# Antibody variants against D-alanine--poly(phosphoribitol) ligase subunit 2

The target was bacterial D-alanine--poly(phosphoribitol) ligase subunit 2: MTIETQLISYFKDTLDADVAAGTPLIEQGIIDSMGVMELITFIEQAFGVEFDMDDMTAEKLGTVTAISRLIISKRGEA

The starting antibody Fv, numbered sequentially along each of its heavy and light chains, was: VH: QLQLQESGPGLVKPSETLTLTCTVSGGSISARGTFWVWIRQPPGKGLEWIGHIFSTRKTFKNPSLKSRVTVSVDTSKNQFSLKLNSVAATDTALYYCARILGGHGGELSVIWGQGTLVTVSS VL: QSALTQPASVSGSPGQSITISCTGTSSDDVLWNEVSWYQQHPGKAPELMIYKVTNRPSGVSDRFSGSKSGNTASLTISGLQAEDEADYYCSSLTLKTLIVFGGGTKLTVL

Folding the sequences together gives this model.
Amino acid sequence: MTIETQLISYFKDTLDADVAAGTPLIEQGIIDSMGVMELITFIEQAFGVEFDMDDMTAEKLGTVTAISRLIISKRGEA
Amino acid sequence: QLQLQESGPGLVKPSETLTLTCTVSGGSISARGTFWVWIRQPPGKGLEWIGHIFSTRKTFKNPSLKSRVTVSVDTSKNQFSLKLNSVAATDTALYYCARILGGHGGELSVIWGQGTLVTVSS
Amino acid sequence: QSALTQPASVSGSPGQSITISCTGTSSDDVLWNEVSWYQQHPGKAPELMIYKVTNRPSGVSDRFSGSKSGNTASLTISGLQAEDEADYYCSSLTLKTLIVFGGGTKLTVL
């Protein structure tokens, strides 16, 4: 199962939100302040990565595709 | 019924470390989805966010203060704390702790402590 | 650093409506759907009046309303009363969950 597929399932299962890989999560109100922290908690547990404040930008968190790229980068981190 | 009470020194000398503690009663510091927040207000001036902890896990700090700020939790005492290093007269303020919960799919709840005045003076 | 600018003061007469603005820039990932308004009487802790732009917590009068347009949020108080005289702060979160406050507006009821 791809990271994007797992993230799409998260939004459906947790927030009852039907999103595609390119859905603008912030603009559509799918991610708000509490939702960002819950999402980060899920990602850290599910993928074994650690987020910091530099990761919390619209460019990095605004779509499932962007979040997936960030997770991949952190899992391969050197 | 949740209540917050700040405690700590009212007077701190310049260059020393200010330590404040917020005691939580009527609820658990370990509650999920909860922001535990420090805010200050210099006399006659506006509100300034200092830093917070989300659900005892991640801390966030005002960029203008971050090298001087430590926010921590003691779950056994149901408390969270602020340390502010190298204080100066400009750190004189009324310091509040606060709890922010909800707003995602429900009503936002913001509970403030009563505030504690800290004066930085020789 | 706060990107939220409020007028330093506003005034109105009993029974009138007044509006307090809160303006920011488009930078820094401010969540404009998360704007809150706080009322602070002298010697008291702030009290939440509006959250998520337009919502009133239980117990807050429907004389208080909020709106936004672009990078400006507004608090409107209708039917102005003497007890509305207070300091008012807008607040929001950034995507990094940093909390920002506006500089505050003193409302005088004349």

All structures and outcomes here were predicted computationally, and none was tested experimentally.

1. The first candidate was heavy Arg57Pro/light Asp29Asn. The arginine had hydrogen-bonded to target Thr41, while the aspartate had no steady contact. Predicted affinity fell against the starting baseline. The antibody could not be placed reliably, perhaps because proline removed that bond and constrained the loop.

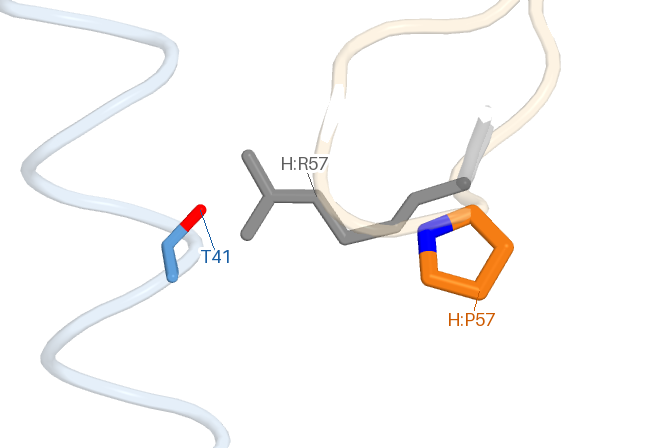
Heavy Arg57Pro near target Thr41, with the old side chain gray, the new one orange and the target blue. Each close-up shows one of several predicted models, with close polar atoms joined by dashes; a bond that most other predictions lack is treated as absent in the text.

2. Heavy Phe60Met/light Asp29Ile replaced the same aspartate and a ring lying against target Met37, Met53 and Met56. The pair was predicted to be harmless. Methionine kept the latter two contacts, suggesting that a flexible hydrophobic side chain could also serve here.

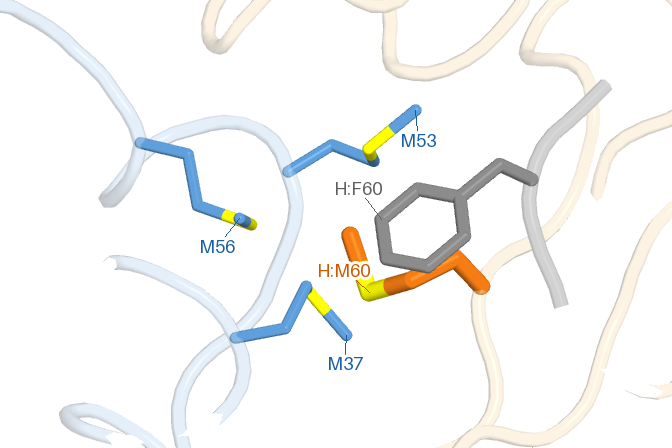
Heavy Phe60Met beside target Met37, Met53 and Met56.

3. Light Asp29Gly/Leu98Gly removed two side chains, of which only the leucine had a steady partner, target Met53. This was expected to reduce affinity. No dependable binding arrangement emerged, possibly because the glycines gave up packing and loosened their loops.

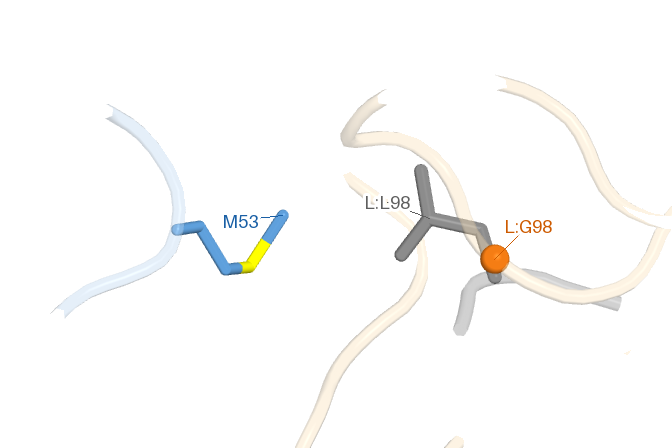
Light Leu98Gly overlaid on the baseline pose, near target Met53.

4. Heavy Phe60Met/light Lys96Leu changed two residues that both touched target Met53 and Met56. Predicted affinity held steady. The methionine reached both and the leucine only Met56, so the lysine's charge seemed dispensable on this hydrophobic patch.

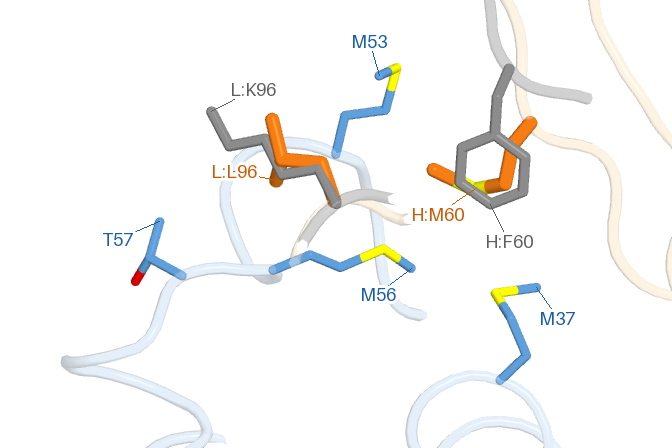
Heavy Phe60Met/light Lys96Leu with target Met37, Met53, Met56 and Thr57.

5. In heavy Gly33Pro/light Leu31Asp, the glycine had grazed target Met34 and the leucine had rested on target Ser33. The combination was predicted to be neutral. Proline met target Glu38 while aspartate lost the leucine's contact, so gain and loss may have balanced.

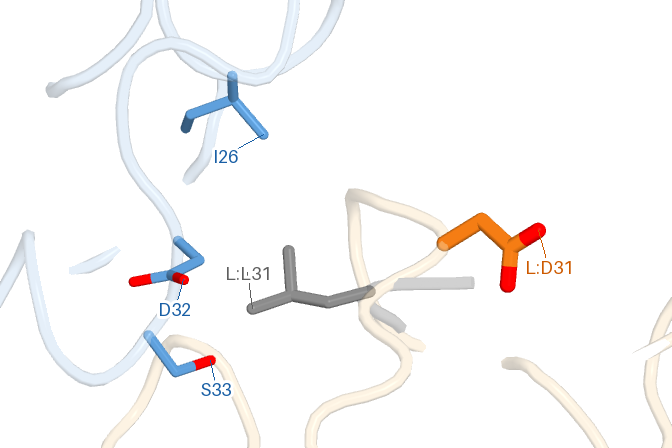
Light Leu31Asp near target Ile26, Asp32 and Ser33.

6. Heavy Phe54Leu/light Asp29His exchanged a ring that touched target Met37, along with the noncontacting aspartate. The changes were predicted to impair binding. The modelled pose was uncertain, but leucine may have been a poor substitute for a broad aromatic face against methionine.

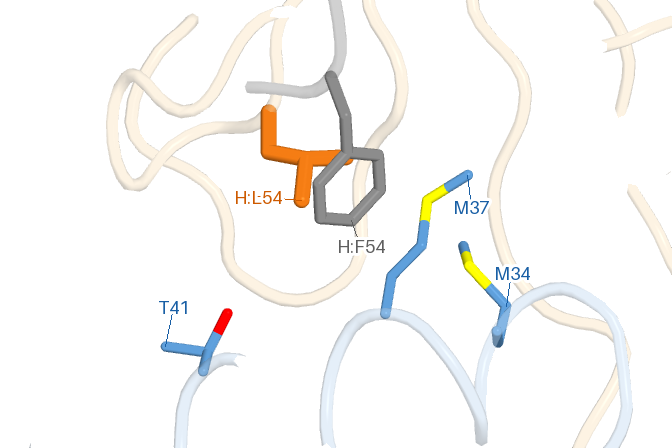
Heavy Phe54Leu with target Met34, Met37 and Thr41.

7. Light Glu34Lys/Lys96Leu paired the lysine change from candidate 4 with a charge reversal. The glutamate had hydrogen-bonded to target Ser33 while sitting near the similarly charged target Asp32. Predicted affinity dropped, and the complex had no reliable geometry. Since light Lys96Leu had been tolerated earlier, the glutamate's bonds plausibly mattered more than its repulsion.

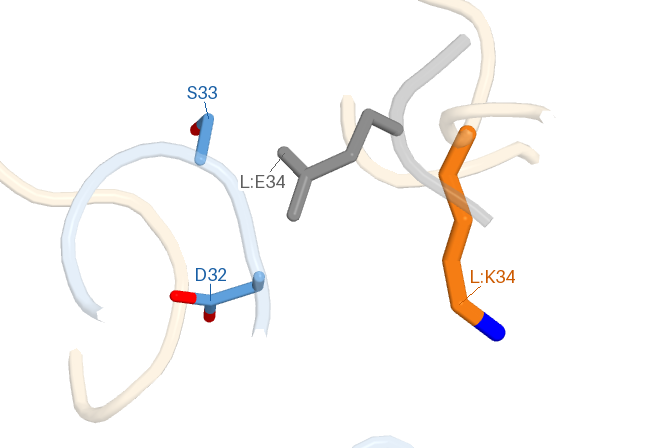
Light Glu34Lys overlaid on the baseline pose, near target Asp32 and Ser33.

8. Next came heavy Lys58Phe/light Leu31Glu. The lysine had formed a salt bridge with target Glu44 and a hydrogen bond to the target Phe51 backbone, and the leucine had touched target Ser33. The pair was predicted to be harmful. Its contacts could not be trusted, but a phenylalanine side chain can make neither polar link, a likely cost.

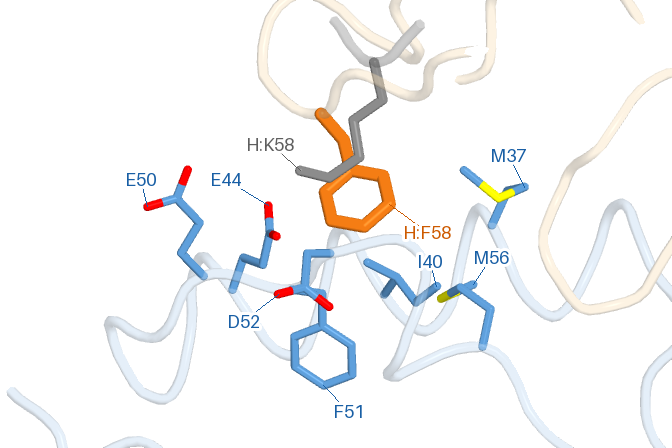
Heavy Lys58Phe among target residues including Ile40, Glu44 and Phe51.

9. Heavy Gly33His/Gly103Thr added side chains where glycines had only brushed target Met34 and Asp32, respectively. Predicted affinity rose, and this became the baseline. Histidine packed against target Glu38 and hydrogen-bonded to it, while threonine found no steady partner. That made histidine the likelier contributor, although neither was tried alone.

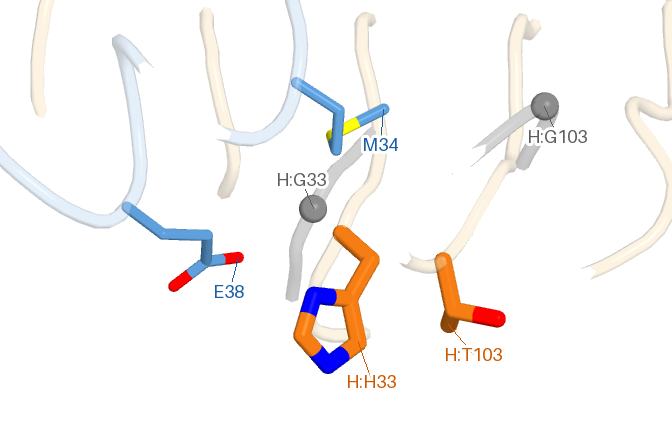
Heavy Gly33His/Gly103Thr with target Met34 and Glu38.

10. Light Glu34His/Leu95Thr altered the glutamate bonded to target Ser33 and a leucine nestled among target Ile26, Met56, Thr57 and Ala58. This was expected to reduce affinity sharply. No convincing pose remained, perhaps because a polar anchor and hydrophobic packing were disturbed together.

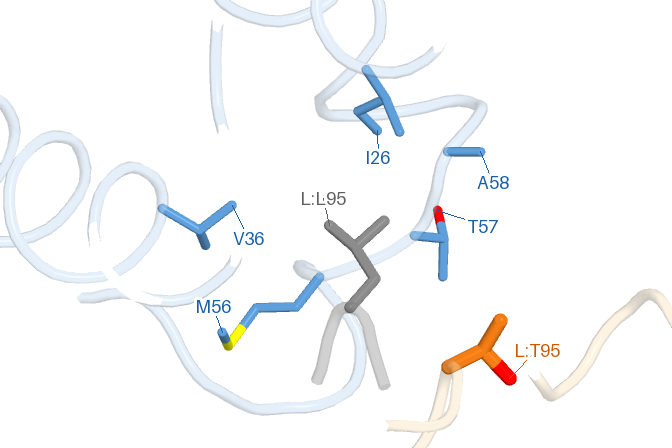
Light Leu95Thr overlaid on the baseline pose, with target Ile26, Val36, Met56, Thr57 and Ala58.

11. Light Lys52Tyr replaced a lysine that formed a salt bridge with target Asp32. The change was predicted to be harmless. Tyrosine only skimmed target Asp32 and Met34, suggesting that the bridge contributed little overall.

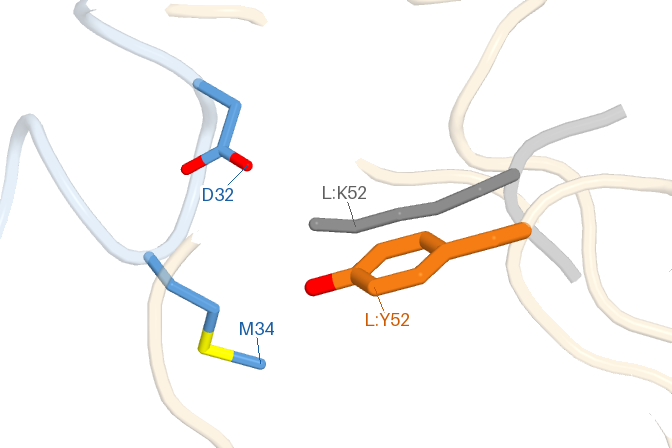
Light Lys52Tyr beside target Asp32 and Met34.

12. Heavy Phe54Leu/Lys58Ala shortened two side chains. The ring had touched target Met34 and Met37, while the lysine had engaged target Met37, Ile40, Glu44 and Phe51. Predicted affinity fell. Leucine retained only Met37 and alanine hardly reached the target, so either reduced packing or lost polar links could have been responsible.

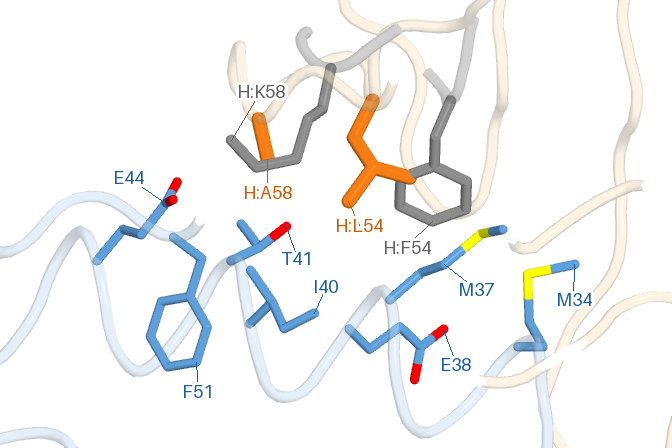
Heavy Phe54Leu/Lys58Ala with target residues including Met34, Met37, Glu44 and Phe51.

13. Heavy Phe54Tyr/light Asn33Arg changed that same ring and an asparagine with no steady contact. The pair was predicted to improve binding and became the baseline. Tyrosine stayed against target Met37, and arginine lightly touched target Ile26, Glu27 and Gly29. Heavy His104 gained contacts with target Asp32, Gly35 and Glu38, so part of the benefit may have been indirect.

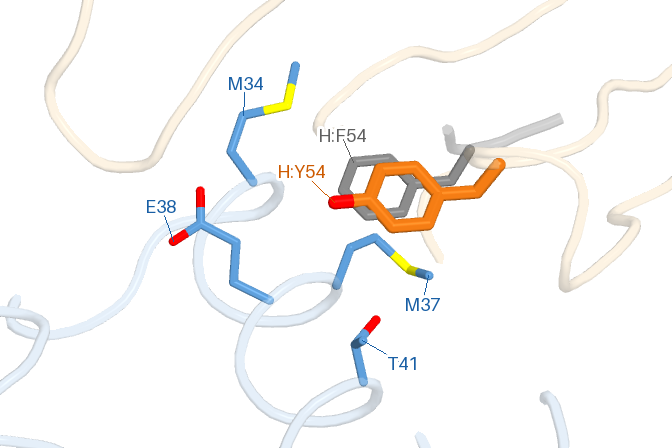
Heavy Phe54Tyr with target Met34, Met37, Glu38 and Thr41.

14. Heavy His33Tyr/Tyr54Met swapped residues lying against target Glu38 and Met37, respectively. Predicted affinity fell steeply. Both replacements kept those partners, but heavy His104 lost its bond to the target Asp32 backbone and its contact with target Gly35, and heavy Phe60 left target Met53. The original rings may have helped seat the surrounding loops.

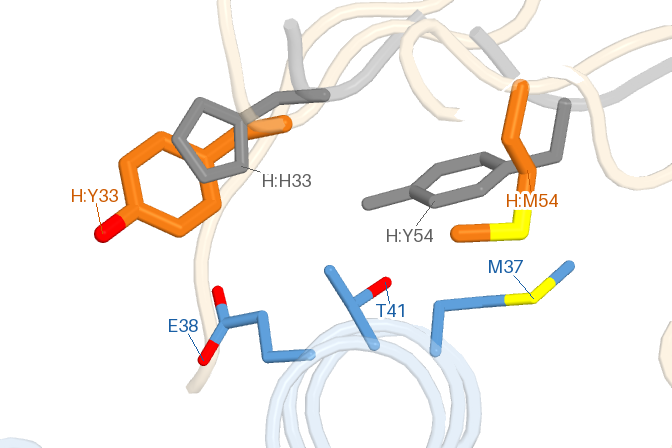
Heavy His33Tyr/Tyr54Met near target Met37, Glu38 and Thr41.

15. In heavy Lys61Tyr/light Lys96Gly, the first lysine had grazed target Met53 and the second had leaned on target Met56. Expected affinity was about the same. Tyrosine remained peripheral, while the glycine backbone bonded to target Ser33. New hydrogen bonds may have offset packing lost here and at light Leu95.

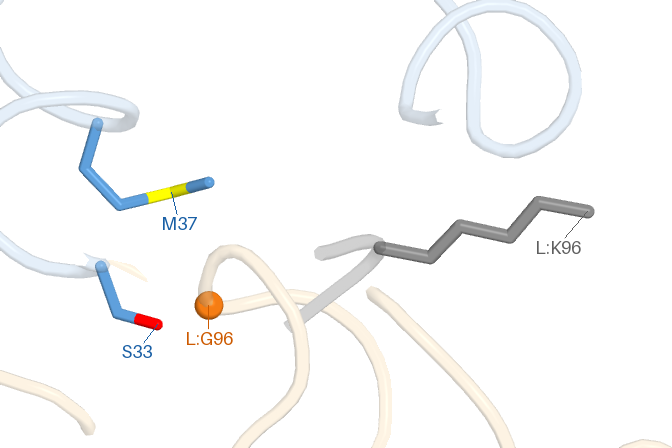
Light Lys96Gly near target Ser33 and Met37, with the old binder overlaid on the new pose.

16. Heavy Ser55Tyr enlarged a residue with no consistent target contact. It was expected to enhance affinity and was carried into the baseline. Tyrosine had no steady partner either, so the contacts did not explain the gain.

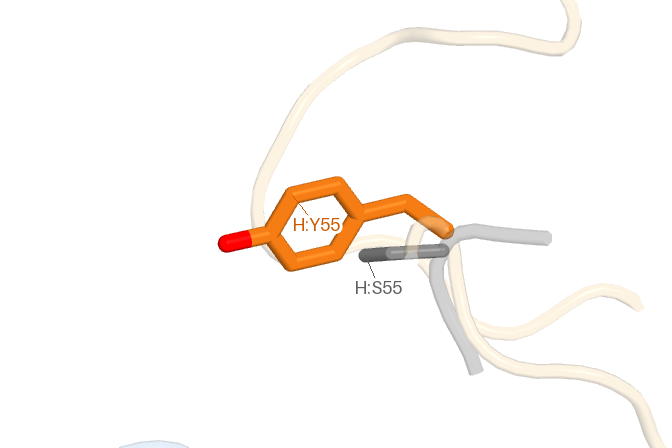
Heavy Ser55Tyr, with no target residue close enough to show.

17. Heavy His104Trp/light Asp29His replaced a histidine hydrogen-bonded to target Ile30, Asp32 and Glu38, and an aspartate that skimmed target Glu27. This candidate was predicted to impair binding. Tryptophan spread onto target Tyr10, Phe11, Thr14 and Leu39 but lost the bonds to Asp32. The extra packing apparently could not replace a specific polar fit, though the light change may also have contributed.

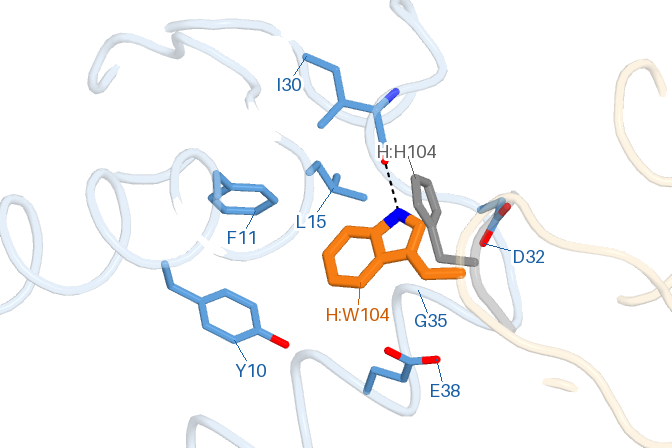
Heavy His104Trp among target residues including Tyr10, Phe11, Ile30 and Asp32.

18. Light Val30Asn changed a valine in faint contact with target Ile26 and Ser33. Predicted affinity was essentially unchanged, and the baseline stayed. Asparagine merely brushed Ile26, consistent with a tolerant position at the rim.

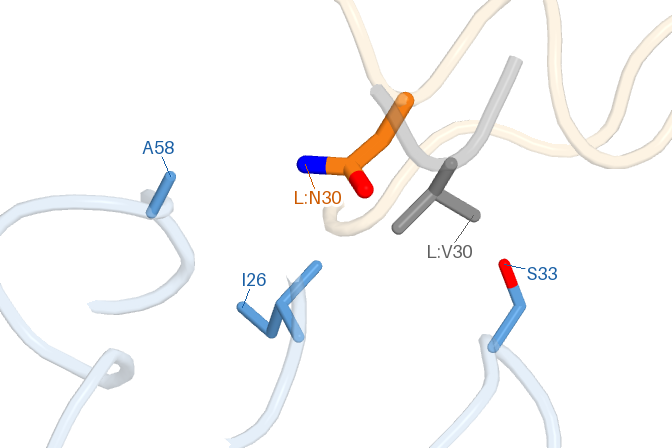
Light Val30Asn near target Ile26, Ser33 and Ala58.

The best design was candidate 16, which carried heavy Gly33His/Phe54Tyr/Ser55Tyr/Gly103Thr and light Asn33Arg. It had a confidently modelled interface and was predicted to bind far better than the start. Its sequence was: VH: QLQLQESGPGLVKPSETLTLTCTVSGGSISARHTFWVWIRQPPGKGLEWIGHIYYTRKTFKNPSLKSRVTVSVDTSKNQFSLKLNSVAATDTALYYCARILGTHGGELSVIWGQGTLVTVSS VL: QSALTQPASVSGSPGQSITISCTGTSSDDVLWREVSWYQQHPGKAPELMIYKVTNRPSGVSDRFSGSKSGNTASLTISGLQAEDEADYYCSSLTLKTLIVFGGGTKLTVL

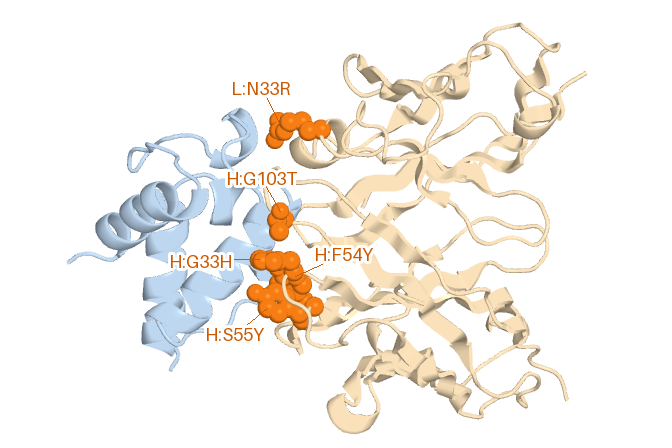
The final complex, with the target pale blue, the binder pale orange and side chains that differ from the start as orange spheres.

Against this target, the predictions favored hydrophobic cover for its methionines, bordered by well-placed polar groups. Heavy Phe35, Tyr54 and Phe60, with light Lys96, Thr97 and Leu98, covered target Met34, Met37, Met53 and Met56, while light Leu95 lay against target Ile26, Thr57 and Ala58. Designs with an aromatic ring at heavy 54 fared best, whereas heavy 60 also accepted methionine.

The favored polar residues were heavy Lys58 for target Glu44 and the Phe51 backbone, heavy His104 for target Asp32, and light Glu34 for target Ser33. Tyrosine at heavy 55 was predicted to help on its own, while histidine at heavy 33 and arginine at light 33 were supported only as members of pairs.

The predictions argued against trading those polar anchors for bulk or simple charge matching, shrinking light Leu95 or Leu98, and putting proline at heavy 57. Each of these cautions came from paired changes, so the cost of any one change remained uncertain.